The target is a DUF1285 domain-containing protein from Gammaproteobacteria.

Target sequence: MTDKLDTLAGALPAGKGKAEADWNPPLSGHLDMCIGRDGNWFYQGEPMVREVLVKLFAGILRLEQGCYYLVTPVEKYSITVDGLPFVSRQLEVRDPGPHQQVVVTSNVGDVVVLGSEHPLCFRPAGNAEAVPCIHVRDGLYMLLQRSHFYQLAEMALEQSGDSDSIPGILSCGMLFALHV

Starting minibinder sequence: QSLEERFEKLEDLLLEMEEWAEEIRNKRKEKGKGKDKNKRRQLRKLRKLFMSLFKLLEELQEDFREEFERQ

Computed backbone of the complex, before any changes:
């Protein structure tokens, strides 16, 4: 989890300053910054290797009407996202069984629990077929990378016994399909 | 996490921003001159974004300082 960025977003209550949801400046232009399919960030084609800054920029990322923007109280720049903006980095299943929780951490430090606020679904990613992804916030999704998807599929199969149908993976009392 | 720890994390973030800005400036100098109008235009946009973020982080840091002093 990106504690600095989550702290920044959570430490600015509405009315005390510039809550992220209230930031609505006019478009300032396009910034030559790109999020690749693997979740790496680039500025003018050069890799951005300072993880802390990548996490900061990820925290001000917003999706509006199909386009991605970096937004502050006074600046708004469109950027390019090739597919989905985030990628799963870590997956943990807590308390396996009927009350289990699937916890997923993104490459930029978001920690979400698969559930009603963070559902798993299949979405088109660029020009590719639908891919498994998890809602993070405000229409921003993280790609559930293949190794993590297979980990869930294996667990779902083990928990369903010998059934050949894979009904889904349970989290927070909700069942999520592992197929389109 | 304590207010002091959050304050230190913000200071580290500000340092990282300054270091990357310095790195970008140094790479531009090493590649000769930025005669490319597009590269100059992009650097100006990035600087504006940095200044907005820097101001936001300074305001947050001051709010933390005020909260710390109220303990």
């Amino acid at each position: 989890m990106t504690d600095k960025l989550d702290t920044l977003a959570g430490a600015l209550p509405a009315g005390k300053g510039k809550a992220e949801a209230d930031w609505n400046p006019p478009l300032s232009g396009h910034l030559d910054m790109c999020i690749g399919r693997d979740g790496n960030w680039f500025y003018q084609g050069e890799p951005m290797v300072r993880e802390v800054l990548v996490k900061l920029f990820a925290g001000i990322l917003r999706l509006e009407q199909g386009c991605y923007y970096l937004v502050t109280p006074v600046e708004k720049y469109s950027i390019t996202v090739d597919g989905l903006p985030f990628v799963s980095r870590q997956l943990e299943v807590r308390d396996p069984g009927p009350h289990q929780q699937v916890v997923v951490t993104s490459n930029v430090g978001d920690v979400v629990v698969l559930g009603s606020e963070h559902p798993l679904c299949f979405r088109p990613a660029g020009n590719a077929e639908a891919v498994p992804c998890i809602h993070v916030r405000d229409g921003l999704y993280m790609l559930l990378q293949r190794s993590h998807f297979y980990q869930l599929a294996e667990m779902a199969l083990e928990q369903s016994g010998d059934s050949d149908s894979i009904p889904g993976i349970l989290s927070c009392g909700m069942l999520f399909a592992l197929h389109v | 996490q304590s207010l002091e720890e959050r304050f230190e994390k913000l200071e580290d973030l500000l340092l990282e921003m300054e270091e990357w800005a310095e790195e970008i400036r140094n790479k531009r100098k090493e590649k000769g001159k930025g005669k490319d109008k597009n590269k100059r235009r992009q650097l100006r946009k990035l600087r504006k974004l940095f200044m907005s973020l820097f101001k936001l982080l300074e305001e947050l840091q001051e709010d933390f300082r005020e909260e710390f002093e109220r303990q």

All structures and binding effects described here are computed predictions, and none has been measured.

What happens when the starting binder receives W20D + L57S? It is predicted to bind far worse, and no reliable complex emerges. W20, on the binder's first helix, had nestled against target Y43, M48, R50, L53 and F57, while L57, on the second helix, touched target L8. Small polar side chains probably cannot cover these largely hydrophobic surfaces, though either mutation could be responsible. The starting design remains the current lead.

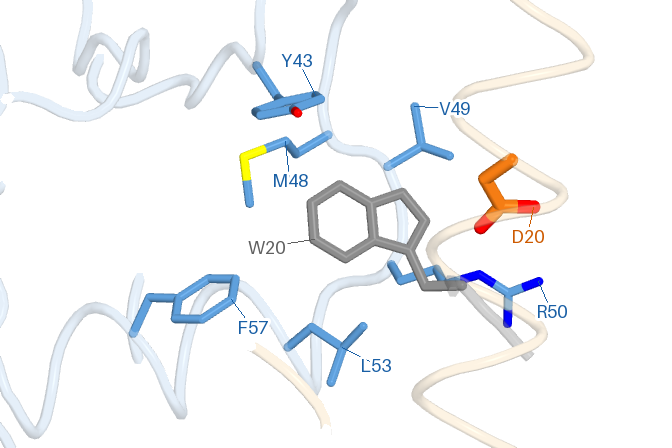
W20D overlaid on the earlier pose near target Y43, M48, R50, L53 and F57, with the old side chain gray, the new one orange and target residues blue. Throughout, dashed lines are the polar contacts of just the one model drawn; the text counts only contacts that most of the models share.

How does L60V + D63I fare? Predicted binding is essentially unchanged, so neither mutation is kept. On the second helix, L60 reached target L8, A11 and L12, whereas the shorter valine retains only L8. D63 merely grazed target K16, and isoleucine finds no lasting partner. This end of the helix appears to tolerate some loss of packing.

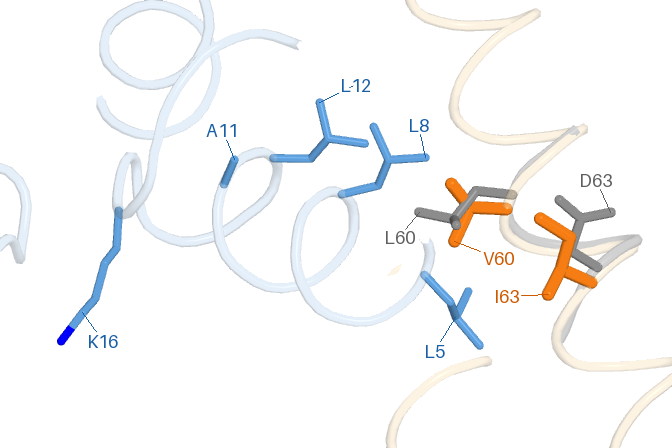
L60V + D63I with target L5, L8, A11, L12 and K16.

And E16A + Q42D? The modelled interface holds about level, and the current lead stays. Alanine gives up E16's salt bridge to target R50 and its packing on V52. On the second helix, D42 loses Q42's hydrogen bond to the target H30 backbone, keeps the one to D32 and adds bonds with Y43. Binder K39 also picks up target Q44, so gains may offset losses.

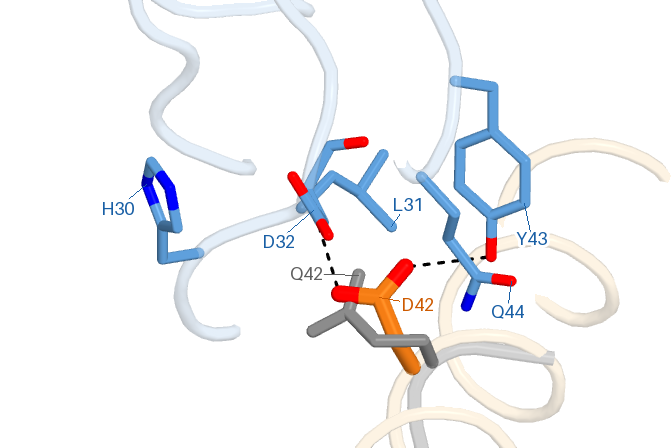
Q42D with target H30, L31, D32, Y43 and Q44.

What does L46Y + K48Q do? This candidate is expected to reduce affinity sharply, and is dropped. L46 had fitted against target L31 and Y43, while K48 only brushed target E75 and Y77. A bulky tyrosine may crowd the leucine's site, and glutamine removes a positive charge near an acidic residue. With no dependable pose to inspect, both explanations remain inferences.

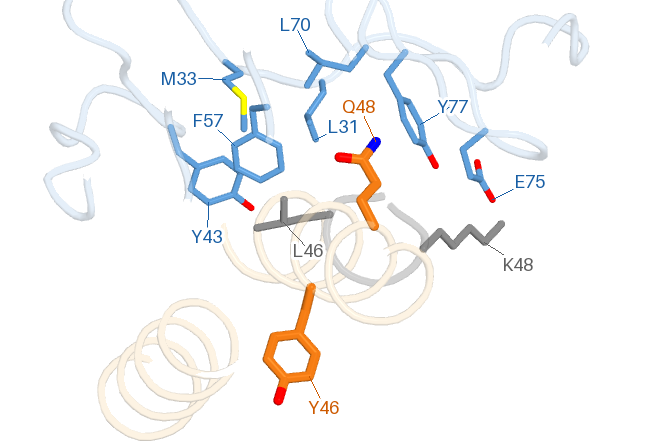
L46Y + K48Q overlaid on the earlier pose, with target L31, M33, Y43, F57, E75 and Y77.

Does K45R + L56Y make a difference? Hardly any is predicted, and the pair is set aside. Like the lysine, R45 hydrogen-bonds to the target H30 backbone and rests on Y77, although its own backbone no longer bonds to Y77. Farther along the second helix, Y56 keeps the leucine's contacts with target L12 and W23 but loses P73. Both replacements largely repeat what was already there.

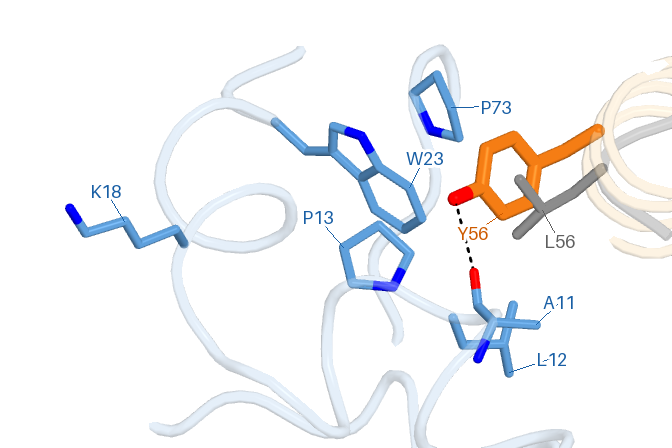
L56Y with target A11, L12, P13, K18, W23 and P73.

What about F50M + L56Y? The modelled interface improves, and this candidate becomes the current lead. M50 lies against target F57, as the phenylalanine did, and Y56 now contacts target W23 and P73 while releasing L12. Elsewhere, binder R6 gains a salt bridge to target D6, and binder L13 and M17 lose some packing. Flexible methionine may settle more comfortably against F57, and a tyrosine ring plausibly suits the tryptophan and proline. Neither mutation is tested alone, so the credit belongs to the pair.

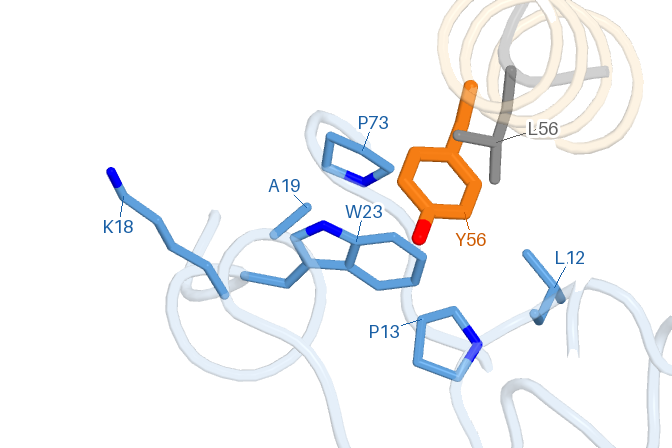
L56Y with target L12, P13, K18, A19, W23 and P73.

Where does E16A + L46F take this design? It is predicted to bind much worse and is discarded. A16 loses the salt bridge to target R50 and scarcely reaches L53. F46 keeps target Y43 but trades L31 for M33, and binder R6 lets go of target L5 and D6. Since an earlier candidate tolerated E16A, the ring at position 46 is the likelier problem, though Q42D may have compensated there.

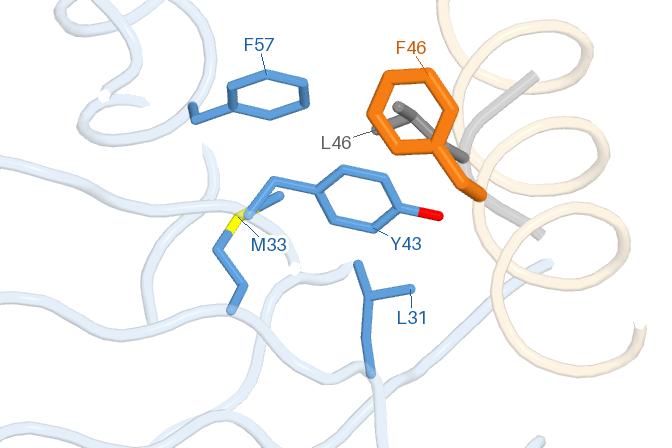
L46F with target L31, M33, Y43 and F57.

What follows from W20Q + E67M? The modelled interface deteriorates severely, leaving no trustworthy pose, and the current lead stands. E67, near the binder's C-terminus, had no stable contact to lose. W20 spanned the target patch around Y43, M48 and F57, and the smaller, polar glutamine probably cannot replace its broad ring system.

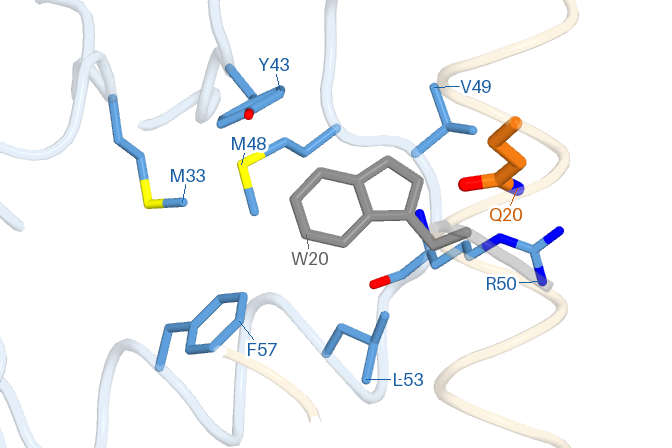
W20Q overlaid on the earlier pose, with target M33, Y43, M48, V49, R50, L53 and F57.

How does the binder respond to K48R + L60V? The pair is expected to enhance affinity, and joins F50M + L56Y in the current lead. K48 had only skimmed target E75 and Y77, but R48 packs against E75 and forms a salt bridge with it, perhaps thanks to arginine's longer reach. V60 touches target L12, whereas L60 had no consistent contact in the preceding design. Both could contribute, and the improvement comes despite binder R6 and F64 losing contacts near the target's N-terminus.

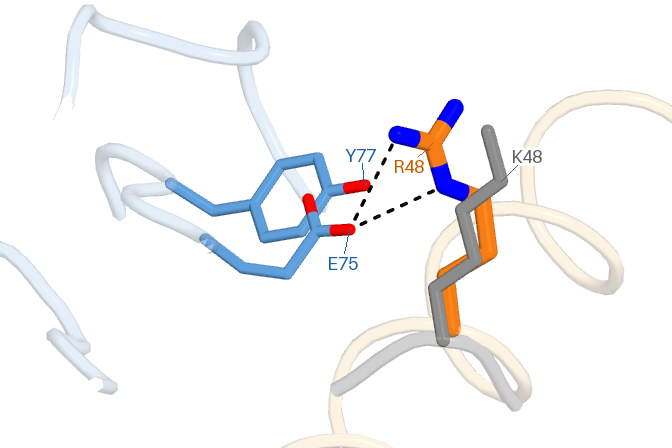
K48R with target E75 and Y77.

What is the effect of D12E + M17L on the first helix? The candidate is predicted to bind worse and is not kept. E12 just reaches target V52, where D12 had no regular partner, and L17 adds target L56 to the methionine's contact with L53. However, binder L13 exchanges target L56 for V52, binder I24 loses target Y43, and binder L49 loses target F57. The local gains may come at the expense of the fit elsewhere.

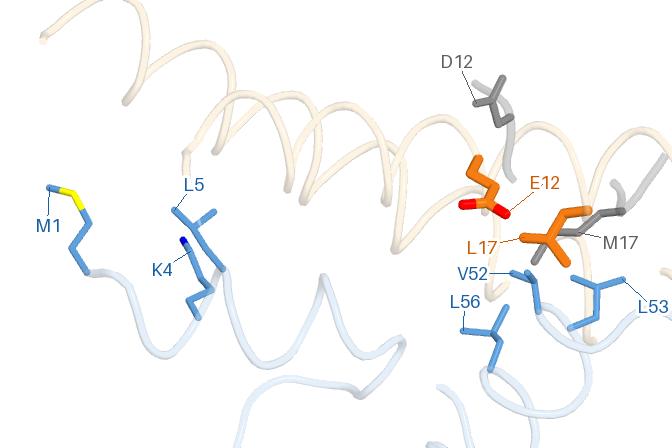
D12E + M17L with target M1, K4, L5, V52, L53 and L56.

How does K45R + E67M turn out? A steep fall in affinity is predicted, so the current lead is unchanged. R45 preserves the lysine's hydrogen bond to the target H30 backbone and its packing on Y77. M67 lightly touches target A11 and P13, where the glutamate made no steady contact, and a little packing is gained elsewhere. These contacts do not explain the decline.

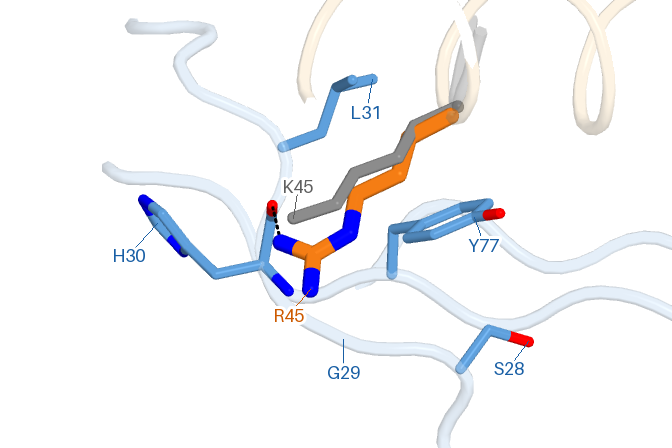
K45R with target S28, G29, H30, L31 and Y77.

What comes of W20Q + L49F? This candidate is predicted to bind far worse, yields no convincing complex and is rejected. Besides losing the tryptophan, it enlarges L49, which sat against target F57, L70 and Y77 from the second helix. Phenylalanine might overfill that space, but W20Q has already accompanied a similar collapse, so little can be concluded about position 49.

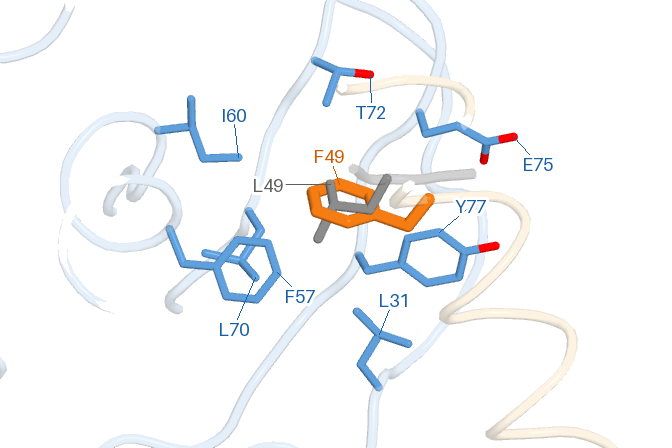
L49F with target L31, F57, I60, L70, T72, E75 and Y77.

What happens with K45R + L46F? The modelled interface deteriorates markedly and the binder shifts on the target, so neither mutation carries forward. R45 again reproduces the lysine's contacts. F46 holds target Y43 but loses L31, and binder L43 loses its backbone hydrogen bond to target Y43. Every aromatic replacement of L46 has accompanied a large predicted loss, suggesting a site sized for leucine, although K45R may share the blame.

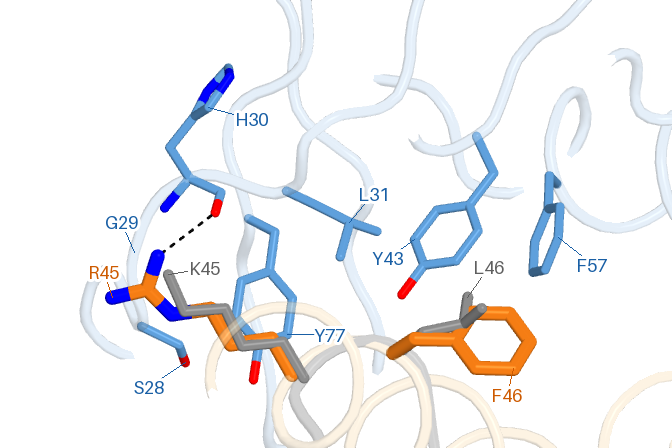
K45R + L46F with target S28, G29, H30, L31, Y43, F57 and Y77.

Does Q1M + F64L, near the binder's two ends, matter? It is expected to reduce affinity and is left behind. Q1 had only a glancing contact with target T7, and methionine makes no lasting one. Position 64 has no steady partner as either phenylalanine or leucine. Some packing is even gained elsewhere, so the contacts offer no clear reason for the result.

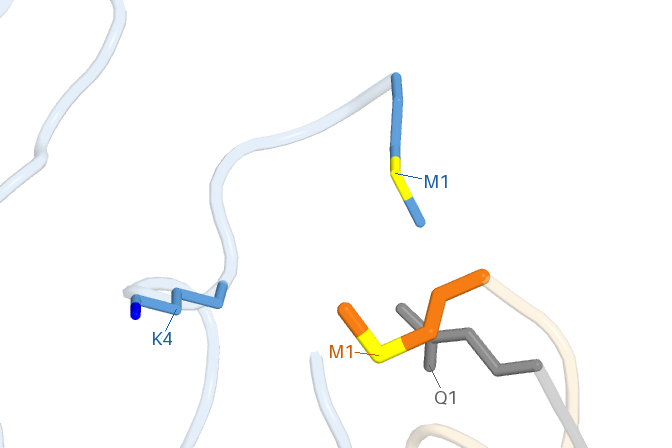
Q1M with the old binder overlaid on the new pose, beside target M1 and K4.

And Q1M + L57S? Predicted binding is worse, and the current lead holds. M1 again finds no partner, and serine gives up L57's faint contacts with target L12 and L56. Serine also favors helices less than leucine does, which might unsettle the second helix. Because this candidate shares Q1M with the previous one, L57S cannot be singled out.

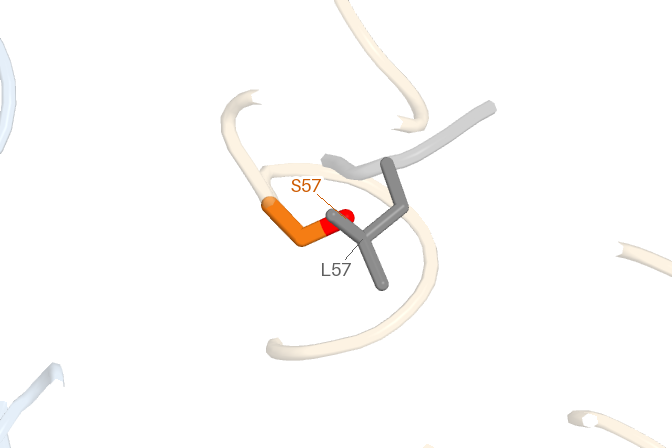
L57S with the old binder overlaid on the new pose and no target residue close enough to draw.

What does S2T + W20Q bring? The modelled interface deteriorates greatly, and the candidate is dropped. Position 2 makes no stable target contact before or after. Q20 retains none of the tryptophan's packing, and neighboring binder residues E19 and E23 lose their salt bridges to target R50. This suggests that W20 both covers hydrophobic surface and helps hold the first helix where its charges can pair.

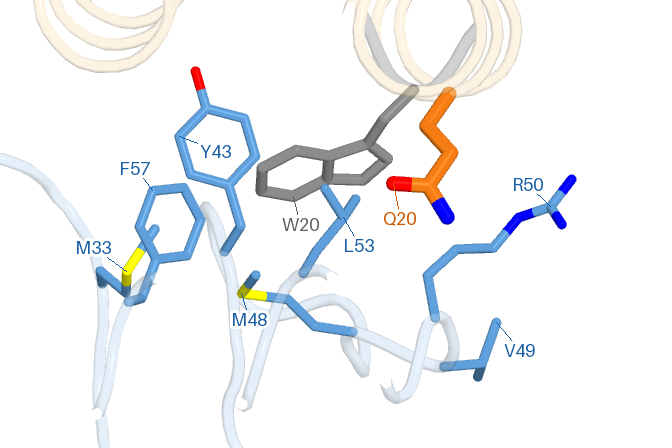
W20Q with target M33, Y43, M48, V49, R50, L53 and F57.

How about W20Q + K45R? A large loss of affinity is predicted, and the current lead is retained. R45 keeps the usual contacts with target H30 and Y77. Q20 hydrogen-bonds to the target P47 backbone instead of packing across the tryptophan's patch, while binder L13, E16 and E19 lose contacts with target L56, V52 and R50, respectively. That polar bond appears to be a poor substitute for a buried ring.

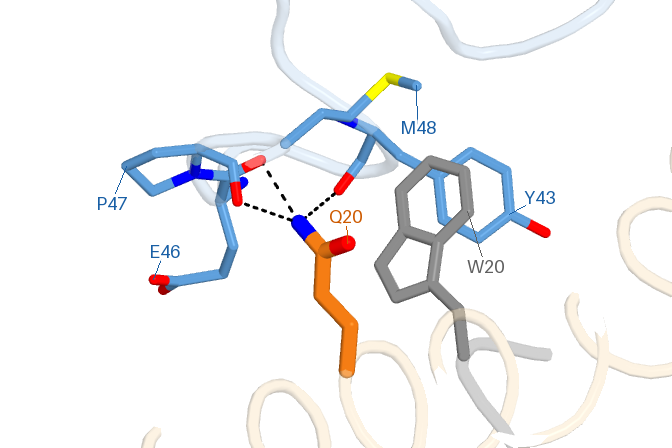
W20Q with the old binder overlaid on the new pose, beside target Y43, E46, P47 and M48.

The best design overall carries K48R + F50M + L56Y + L60V. It is predicted to bind far better than the starting binder, with a confidently modelled interface.

Final sequence: QSLEERFEKLEDLLLEMEEWAEEIRNKRKEKGKGKDKNKRRQLRKLRRLMMSLFKYLEEVQEDFREEFERQ

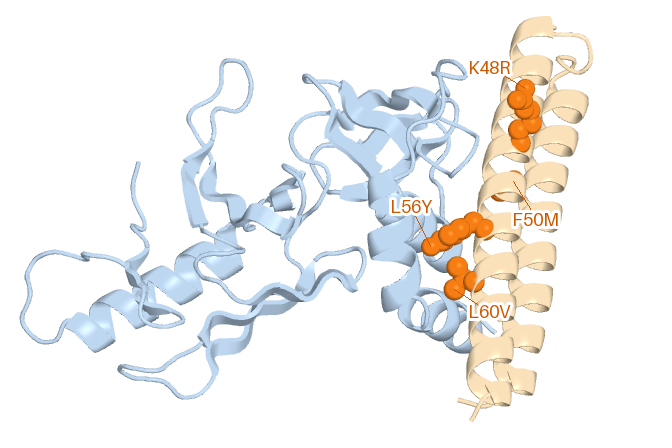
The whole final complex, with the target pale blue, the binder pale orange and side chains that differ from the start as orange spheres.

The predictions favor a binder that keeps a large aromatic anchor, W20, against target Y43, M48, R50, L53 and F57, with acidic E16, E19 and E23 pairing with target R50. On the second helix, they favor leucine at 46 against target L31 and Y43, beside the hydrophobic packing of binder L49 and L53 around target F57. Binder Q42, K45 and S52 supply hydrogen bonds to the target's H30 and D32 backbone and to T72.

The predicted gains come in pairs: flexible M50 against target F57 with aromatic Y56 against target W23 and P73, then positively charged R48 at target E75 with compact V60 at target L12. The models argue most consistently against smaller polar residues at binder position 20 and aromatic rings at 46. They also give no reason to adopt K45R or to place methionine at 1 or 67, although each of these was tested only alongside another mutation.